# Antibody Fv design against a UBC core domain-containing protein from Thermoplasmata

Target: MGLPRALLLKRLRNELTMLSEELWIPVPEIPSEAEFPLEIRLSVKGTKGYSAPGVKAEEQAFTLILGDDFPYERPKVRWESAIFHPNIMSPDEGGLVCVMALDHWTFDSNLLSFVCALTDLINNPNPHDPLRTPTCAKAAEWFLGNM

Starting Fv, with heavy (HC) and light (LC) chains each numbered sequentially: VH: DVQLQESGPSLVKPSQTLSLTCSVTGDSSIKGQLSWIRKFPGNRLEYMGYVDLDDDTYYNPSLKSRISITRDTSKNQYYLDLNSVTTEDTATYYCANVSLAYWGQGTLVTVSA VL: DIVLTQSPATLSVTPGNSVSLSCRASQSVSNWLHWYQQKSHESPRLLIKAATTLVSGIPSRFSGSGSGTDFTLSINSVETEDFGMYFCQQSYDLPLTFGGGTKLEIK

Predicted structure:
């Protein structure tokens, strides 16, 4: 059971405005004829992430995938930029993000707090519980060796 | 379980303000958001509007200058004011969540001299 | 406003027979169309959401179909408790709007 479409769109527009204002990032406009699932590509800057072993990346890009059940269900995430991280799959391995790092979603949760949580995950990898892909496993070993 | 209960006068004179209260108990699915709907004699349903958790409102353009929907979060109560009523405002008034999945019992308001 | 036109206005049926109720939208509402039952002196009860999804606790003899502008509520083997009013409602655009209803009555 989700919001009426018109109210869902109104809420999403308000939340994108909050993202833009609080994080100083560009956000797309949502067209009146938008279909669900809705994909919203965002870029964050000033992160302490890596694009390869030892190669720092200050900018990261990802797509939020919003179903017609938002906000009762949290956004799904597809990573778009090169990333070397134990809890975020590189795009060529699927681009998924560890759901354990994104738990505690409730109806009162919002996109701003969610994107802040993604930024915190980029900056604070958990190498003790990597996602099961070759790149995430290598990233876990690398971060354990360089901590 | 959520429970919604409308309350207010059953009779209002023309030109007066119709004022109703919706009291919400139980399930958190309402979360500071609520809609008002009315059913006229003859079974016509009209969506009146809603208030959300940021106190933003939507009012049906058919009612725009006469309607006010407000809330008191500390009491979990929601209010409908409809100004300058006429006999055409005689209806059963319902509160419901914003998805219209949970409805109150409804209260008949008659506008008569 | 999106206008929902329900037909027929009244449908007389003998219990045990099956019926179909029609709802037509003045413009596409995709699958943002819902069905309600309202019996005398009761509030509306949601039966079908998103055109086809049966709400938990609603008997399986109720089903919905359609998308865009043409929608159907079907009741397989009508029971005496099913008599009353049926409304469609769209949530695609504001204001939310309802159909004029179909009265289901005993033949």
């Amino acid at each position: 059971m989700g919001l009426p479409r018109a109210l869902l769109l109104k809420r999403l527009r308000n939340e994108l405005t909050m993202l833009s204002e609080e994080l100083w990032i560009p956000v797309p406009e949502i067209p009146s004829e938008a279909e669900f699932p809705l994909e919203i590509r965002l870029s964050v800057k000033g992160t302490k992430g890596y694009s390869a072993p030892g190669v720092k990346a200050e900018e990261q890009a990802f797509t939020l995938i919003l179903g017609d059940d938002f906000p009762y269900e949290r956004p799904k995430v597809r990573w778009e930029s090169a990333i070397f991280h134990p809890n975020i799959m590189s795009p060529d391995e699927g681009g998924l993000v560890c759901v354990m790092a994104l738990d505690h979603w409730t109806f009162d949760s919002n996109l701003l707090s969610f994107v802040c949580a993604l930024t915190d995950l980029i900056n604070n990898p958990n190498p003790h519980d990597p996602l099961r892909t070759p790149t995430c496993a290598k990233a876990a070993e690398w971060f354990l060796g360089n901590m | 379980d959520v429970q919604l209960q409308e309350s207010g006068p059953s009779l209002v004179k023309p030109s007066q303000t119709l004022s109703l209260t919706c009291s919400v108990t139980g399930d958190s699915s309402i979360k500071g958001q609520l809609s008002w709907i009315r059913k006229f004699p003859g079974n016509r349903l009209e969506y009146m509007g809603y208030v959300d958790l940021d106190d933003d409102t939507y009012y049906n353009p058919s009612l725009k200058s006469r309607i006010s929907i407000t809330r008191d979060t500390s009491k979990n109560q929601y209010y409908l004011d409809l100004n300058s009523v006429t006999t055409e405002d005689t209806a059963t008034y319902y509160c419901a969540n914003v998805s219209l999945a949970y409805w109150g019992q409804g209260t008949l308001v008659t506008v008569s001299a | 406003d999106i206008v929902l036109t329900q037909s027929p206005a009244t449908l007389s049926v003998t219990p045990g027979n099956s019926v179909s109720l029609s709802c037509r939208a003045s413009q596409s509402v995709s699958n943002w169309l819902h069905w309600y039952q309202q019996k005398s002196h009761e509030s509306p009860r949601l039966l079908i959401k998103a055109a086809t999804t049966l709400v938990s606790g609603i008997p399986s003899r109720f089903s919905g179909s359609g998308s865009g502008t043409d929608f159907t509520l079907s009741i397989n083997s009508v029971e005496t408790e099913d008599f009353g009013m049926y409304f469609c409602q769209q949530s695609y655009d504001l204001p939310l709007t309802f159909g004029g209803g179909t009265k289901l009555e005993i033949k």

All structures here are models, and binding effects are predicted from their interfaces rather than measured.

## 1. HC Y50→R

HC Y50, in CDR-H2, packs against target L7. Compared with the template (the best design so far, here the starting Fv), predicted affinity decreases sharply. The variant has no reliable pose, but a charged side chain probably suits this leucine poorly, especially with target K10 nearby. The mutation is dropped.

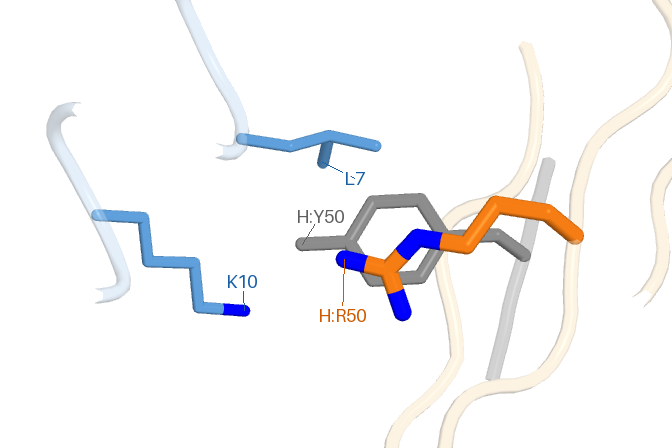
HC Y50→R with target L7 and K10, showing the old side chain in gray, the new one in orange and target residues in blue. The close-ups each come from a single predicted structure, whose polar contacts are dashed; the text counts only contacts that most of the models share.

## 2. LC W32→A

LC W32, in CDR-L1, lies against target P4, R5 and D68. Alanine is predicted to be highly damaging and is rejected. The complex cannot be modelled with confidence, though a methyl group is unlikely to cover the surface that the indole does.

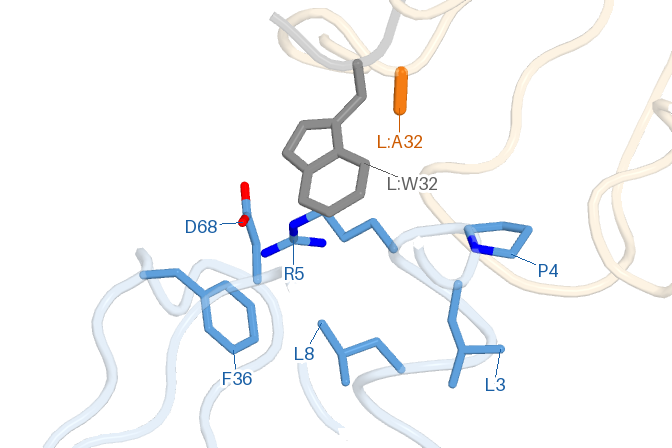
LC W32→A with target L3, P4, R5, L8, F36 and D68.

## 3. HC V98→L and LC Y92→S

HC V98, in CDR-H3, contacts target L7. LC Y92, in CDR-L3, packs on target R5 and shares a backbone hydrogen bond with it. The pair is expected to reduce affinity, so the template stands. With an uncertain pose and simultaneous mutations, neither the bulkier leucine nor the missing ring can be singled out.

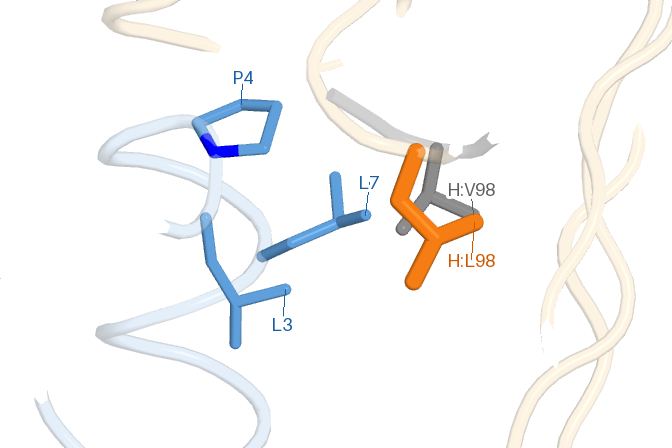
HC V98→L with target L3, P4 and L7.

## 4. LC S91→P

LC S91, in CDR-L3, sits against target P4 and forms a backbone-to-backbone hydrogen bond with target R5. Proline is predicted to be tolerated but is not adopted. Both interactions persist, suggesting that the hydroxyl is dispensable. Elsewhere, HC Q33 leaves target F107 and LC Y92 loses its hydrogen bond to target R5, at no apparent net cost.

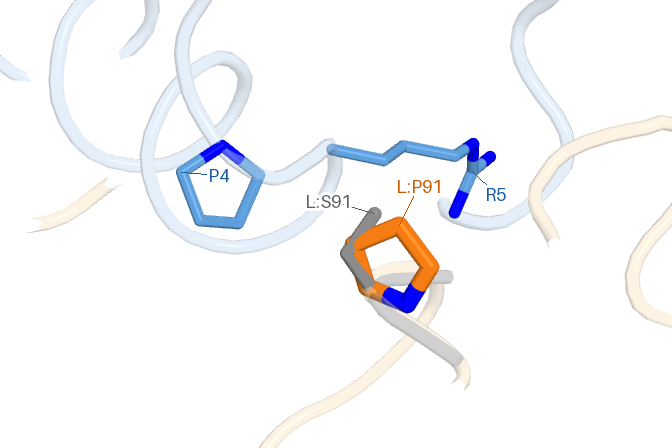
LC S91→P with target P4 and R5.

## 5. HC K31→L and LC L94→Y

HC K31, in CDR-H1, packs on target F107 and forms a salt bridge with target D108. LC L94, in CDR-L3, touches target A6. Predicted affinity increases, and both mutations enter the template.

HC L31 has no stable contact, while LC Y94 spans target P4 and A6. HC S29 now meets target F107 and LC H34 meets target M1, while the HC Q33 contact and LC Y92 hydrogen bond lost in variant 4 disappear here too. Broader packing by the tyrosine is a plausible benefit, but this variant cannot separate the mutations.

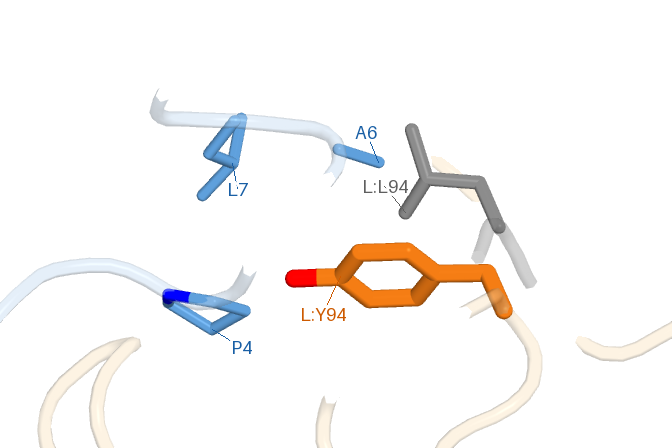
LC L94→Y with target P4, A6 and L7.

## 6. HC D52→Y

In the current template, HC D52 in CDR-H2 forms a salt bridge with target K10. With tyrosine, the modelled interaction gets much stronger, and this variant becomes the template.

HC Y52 packs against target L3, L7 and R11 and hydrogen-bonds to R11. Around it, HC Q33 gains a hydrogen bond to target Y72, HC D56 packs on target K10, and LC Y94 reaches target L7. Tyrosine probably fits because its ring covers exposed leucines while its hydroxyl offers arginine a polar partner, outweighing the lost salt bridge.

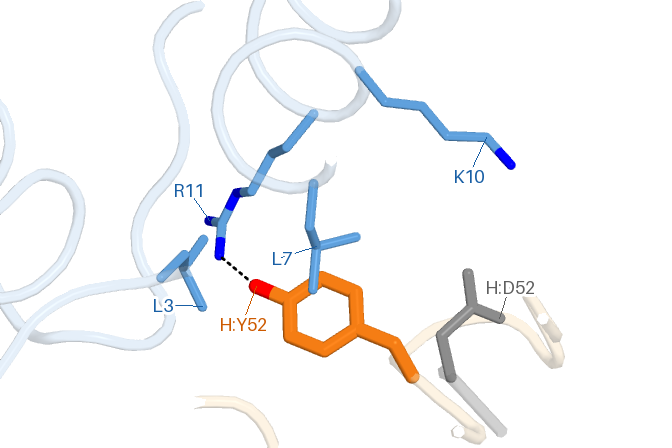
HC D52→Y with target L3, L7, K10 and R11.

## 7. HC S99→A and LC Y94→W

HC S99, in CDR-H3, touches target M1, and LC Y94 covers target P4, A6 and L7. This combination is expected to hurt binding and is discarded. Both replacements keep those partners, but LC W32 loses target P4 while HC Y52 gains target F107. The larger indole may shift the fit, though the contacts do not clearly explain the decline.

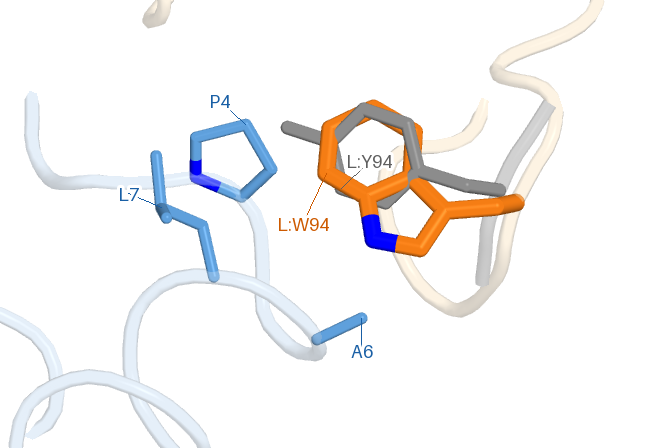
LC Y94→W with target P4, A6 and L7.

## 8. HC S28→N and LC Y92→F

HC S28, in CDR-H1, rests on target F107, and LC Y92 on target R5. Predicted affinity is essentially unchanged, as is the template. HC N28 only grazes F107, while LC F92 still packs on R5, suggesting that this contact needs no hydroxyl.

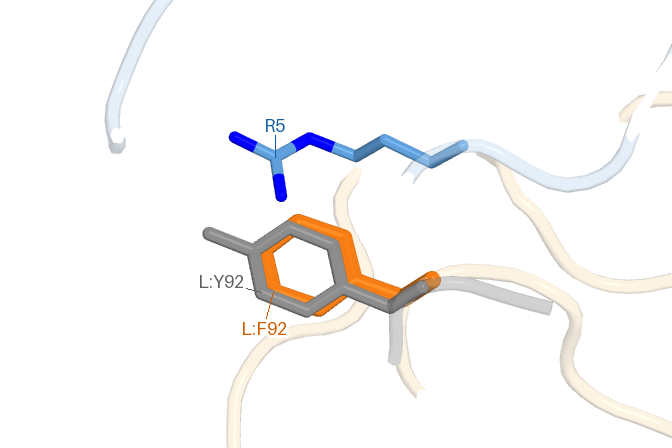
LC Y92→F with target R5.

## 9. LC W32→M

LC W32 now contacts target P4, R5, F36 and D68. Methionine is expected to reduce affinity greatly, so tryptophan stays. LC M32 retains only target R5. Taken with the alanine variant, this suggests that the site needs a broad, flat ring and that hydrophobicity alone is insufficient.

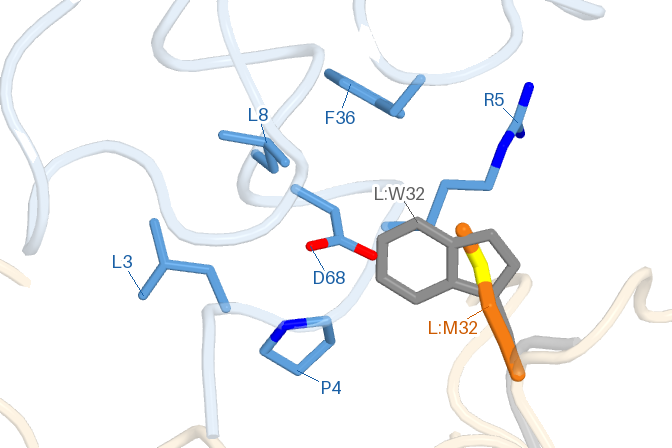
LC W32→M with target L3, P4, R5, L8, F36 and D68.

## 10. LC S30→K and LC L96→A

LC S30, in CDR-L1, brushes target E35, while LC L96, in CDR-L3, packs against target P4. The modelled interaction gets weaker, and neither mutation is kept. LC K30 forms salt bridges with target E33 and E35 and a hydrogen bond to the E33 backbone, but also approaches the positive target R5. LC A96 makes no lasting contact. Repulsion, lost packing or both may outweigh the new bonds.

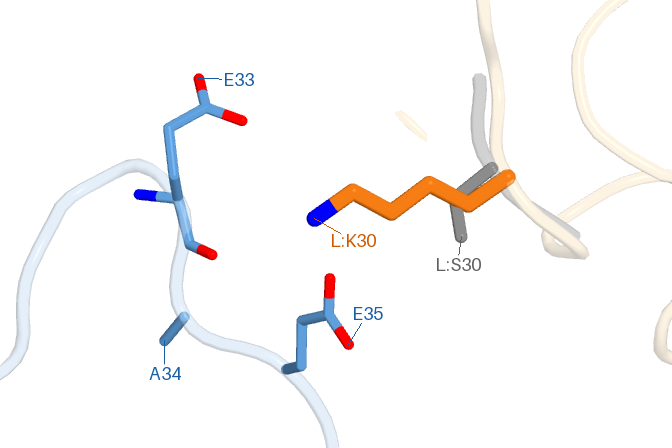
LC S30→K with target E33, A34 and E35.

## 11. LC S91→G

LC S91 still packs on target P4 and bonds to the target R5 backbone. Glycine is predicted to be neutral, and the template keeps serine. The hydrogen bond survives, although the P4 packing is lost and HC A101 leaves target M1. As with proline, the main chain seems to matter more than the side chain.

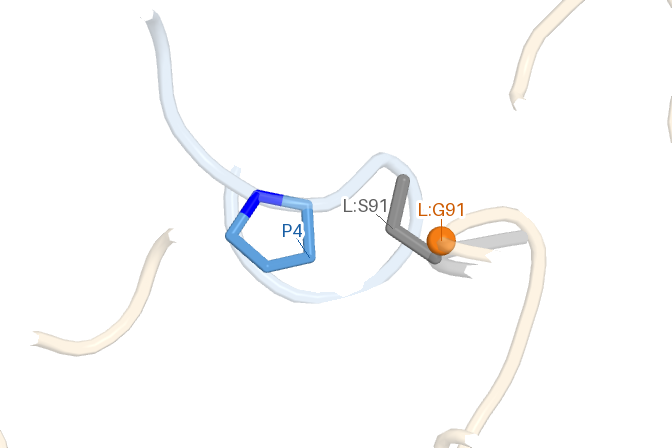
LC S91→G with target P4.

## 12. HC Y58→F and HC S99→T

HC Y58, in CDR-H2, has no consistent target contact, and HC S99 touches target M1. The pair is predicted to be tolerated, without displacing the template. HC F58 remains unengaged, whereas HC T99 reaches target M1, G2, L3 and Y72. The hydrogen bond from HC Q33 to target Y72 disappears, possibly offsetting the added packing.

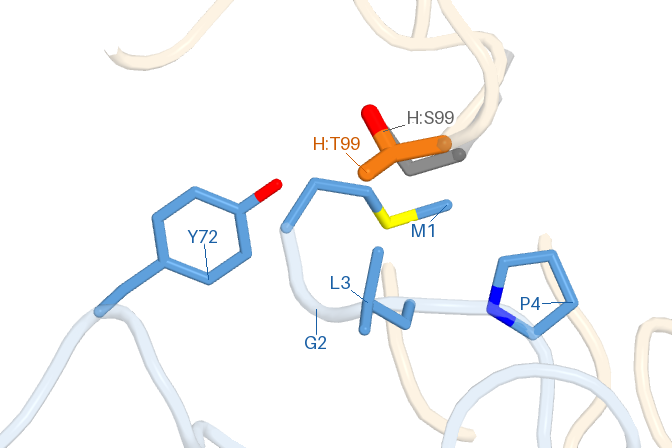
HC S99→T with target M1, G2, L3, P4 and Y72.

## 13. HC L53→W

HC L53, in CDR-H2, makes only glancing contact with target R11. Predicted affinity decreases with tryptophan, and leucine is retained. HC W53 merely skims target R11 and F107, so its bulk adds little packing. The contacts do not show why it does worse.

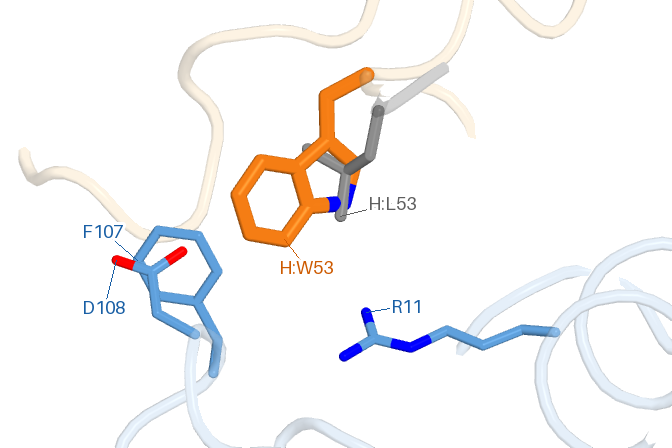
HC L53→W with target R11, F107 and D108.

## 14. LC Y94→L

This mutation restores the starting residue where LC Y94 covers target P4, A6 and L7. It is predicted to be damaging, so tyrosine stays. Leucine reaches only target A6. This isolates the value of LC Y94 in the current template, which likely comes from its wider coverage of these nonpolar residues.

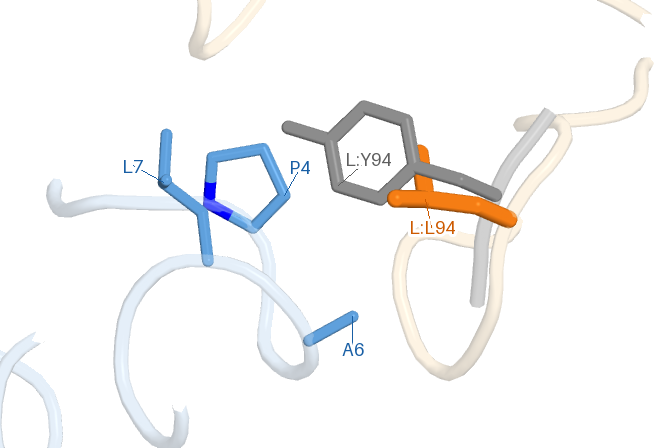
LC Y94→L with target P4, A6 and L7.

## 15. LC D93→Q

LC D93, in CDR-L3, lightly touches target A6. Glutamine is expected to hurt binding and is not carried forward. It has no steady partner, but losing so faint a contact explains little. The negative charge of aspartate may complement the basic target helix from a distance.

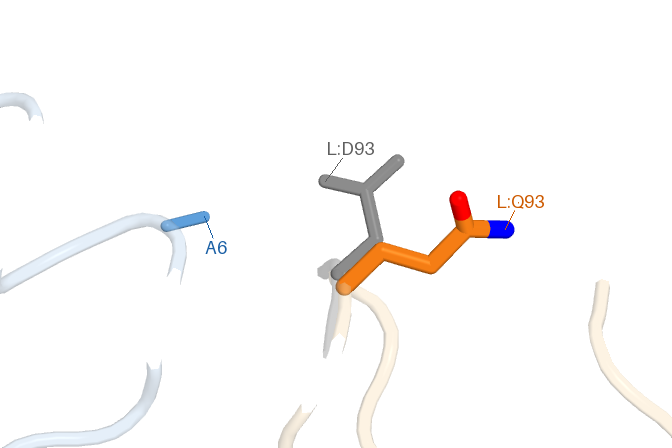
LC D93→Q with target A6.

## 16. LC Y92→W and LC Y94→S

LC Y92 lies on target R5, and LC Y94 across target P4, A6 and L7. Together the mutations weaken the modelled interaction, and both are dropped. LC W92 keeps the R5 contact, but LC S94 scarcely reaches A6. Lost coverage at LC 94 would agree with variant 14, although the tryptophan may also contribute.

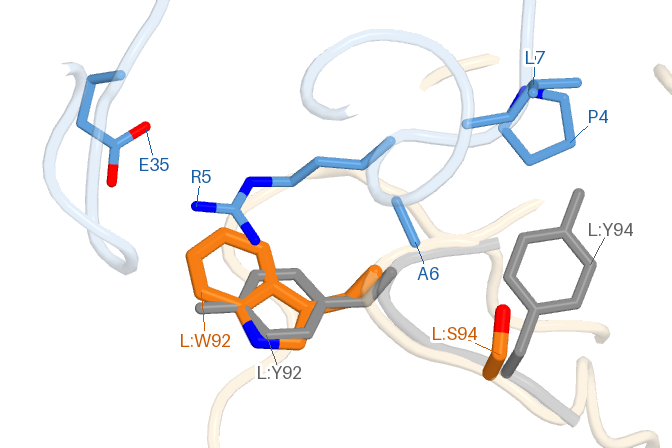
LC Y92→W and LC Y94→S with target P4, R5, A6, L7 and E35.

## 17. HC Q33→N and HC Y50→W

HC Q33, in CDR-H1, hydrogen-bonds to target Y72, and HC Y50 packs on target L7. Predicted affinity decreases steeply, and the template is retained. The shorter HC N33 loses that bond and only brushes target F107, while HC W50 stays on L7. HC V98 gains target P4, but HC D56 stops packing on target K10. Variant 12 loses the same hydrogen bond with little effect, so crowding by the indole is a possible cause, though not an isolated one.

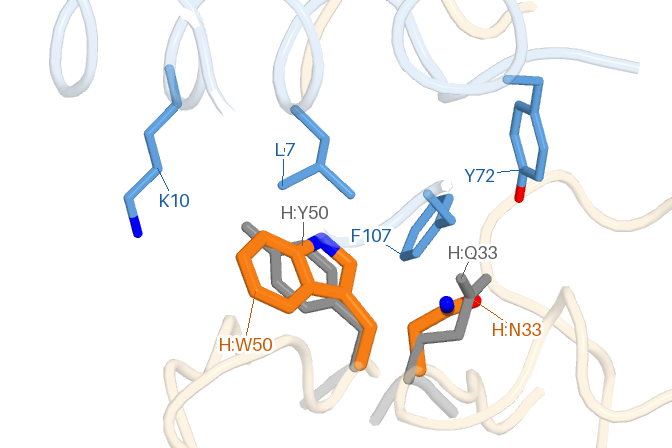
HC Q33→N and HC Y50→W with target L7, K10, Y72 and F107.

## Resulting design

The best design is variant 6, carrying HC K31→L, HC D52→Y and LC L94→Y. Its modelled interface is confident, and its predicted affinity is far above that of the starting Fv.

Sequence: VH: DVQLQESGPSLVKPSQTLSLTCSVTGDSSILGQLSWIRKFPGNRLEYMGYVYLDDDTYYNPSLKSRISITRDTSKNQYYLDLNSVTTEDTATYYCANVSLAYWGQGTLVTVSA VL: DIVLTQSPATLSVTPGNSVSLSCRASQSVSNWLHWYQQKSHESPRLLIKAATTLVSGIPSRFSGSGSGTDFTLSINSVETEDFGMYFCQQSYDYPLTFGGGTKLEIK

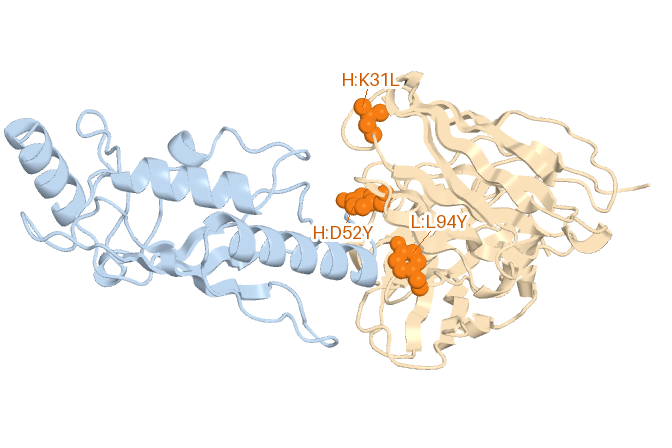
The final complex, with the target in pale blue, the Fv in pale orange and side chains that differ from the start as orange spheres.

## What the target wants

The predictions favor aromatic coverage of the target's N-terminal loop and the helix that follows. The best-supported choices are tyrosine at HC 52 against target L3, L7 and R11, tryptophan at LC 32 against target P4, R5, F36 and D68, and tyrosine at LC 94 across target P4, A6 and L7. They also favor keeping HC Y50 on target L7 and, for less clear reasons, LC D93.

In the model, HC V98 and LC L96 add aliphatic packing, HC D56 pairs with target K10, and the LC 91 backbone bonds to target R5. LC 91 tolerates proline or glycine, and conservative changes at LC 92 and HC 28, 58 and 99 appear neutral in the pairs tested.

The predictions argue against smaller side chains at LC 32 or LC 94, arginine at HC 50, and tryptophan at HC 53. Extra bulk or new salt bridges do not by themselves raise predicted affinity, which here tends to follow how well a ring fits the target's exposed nonpolar surface.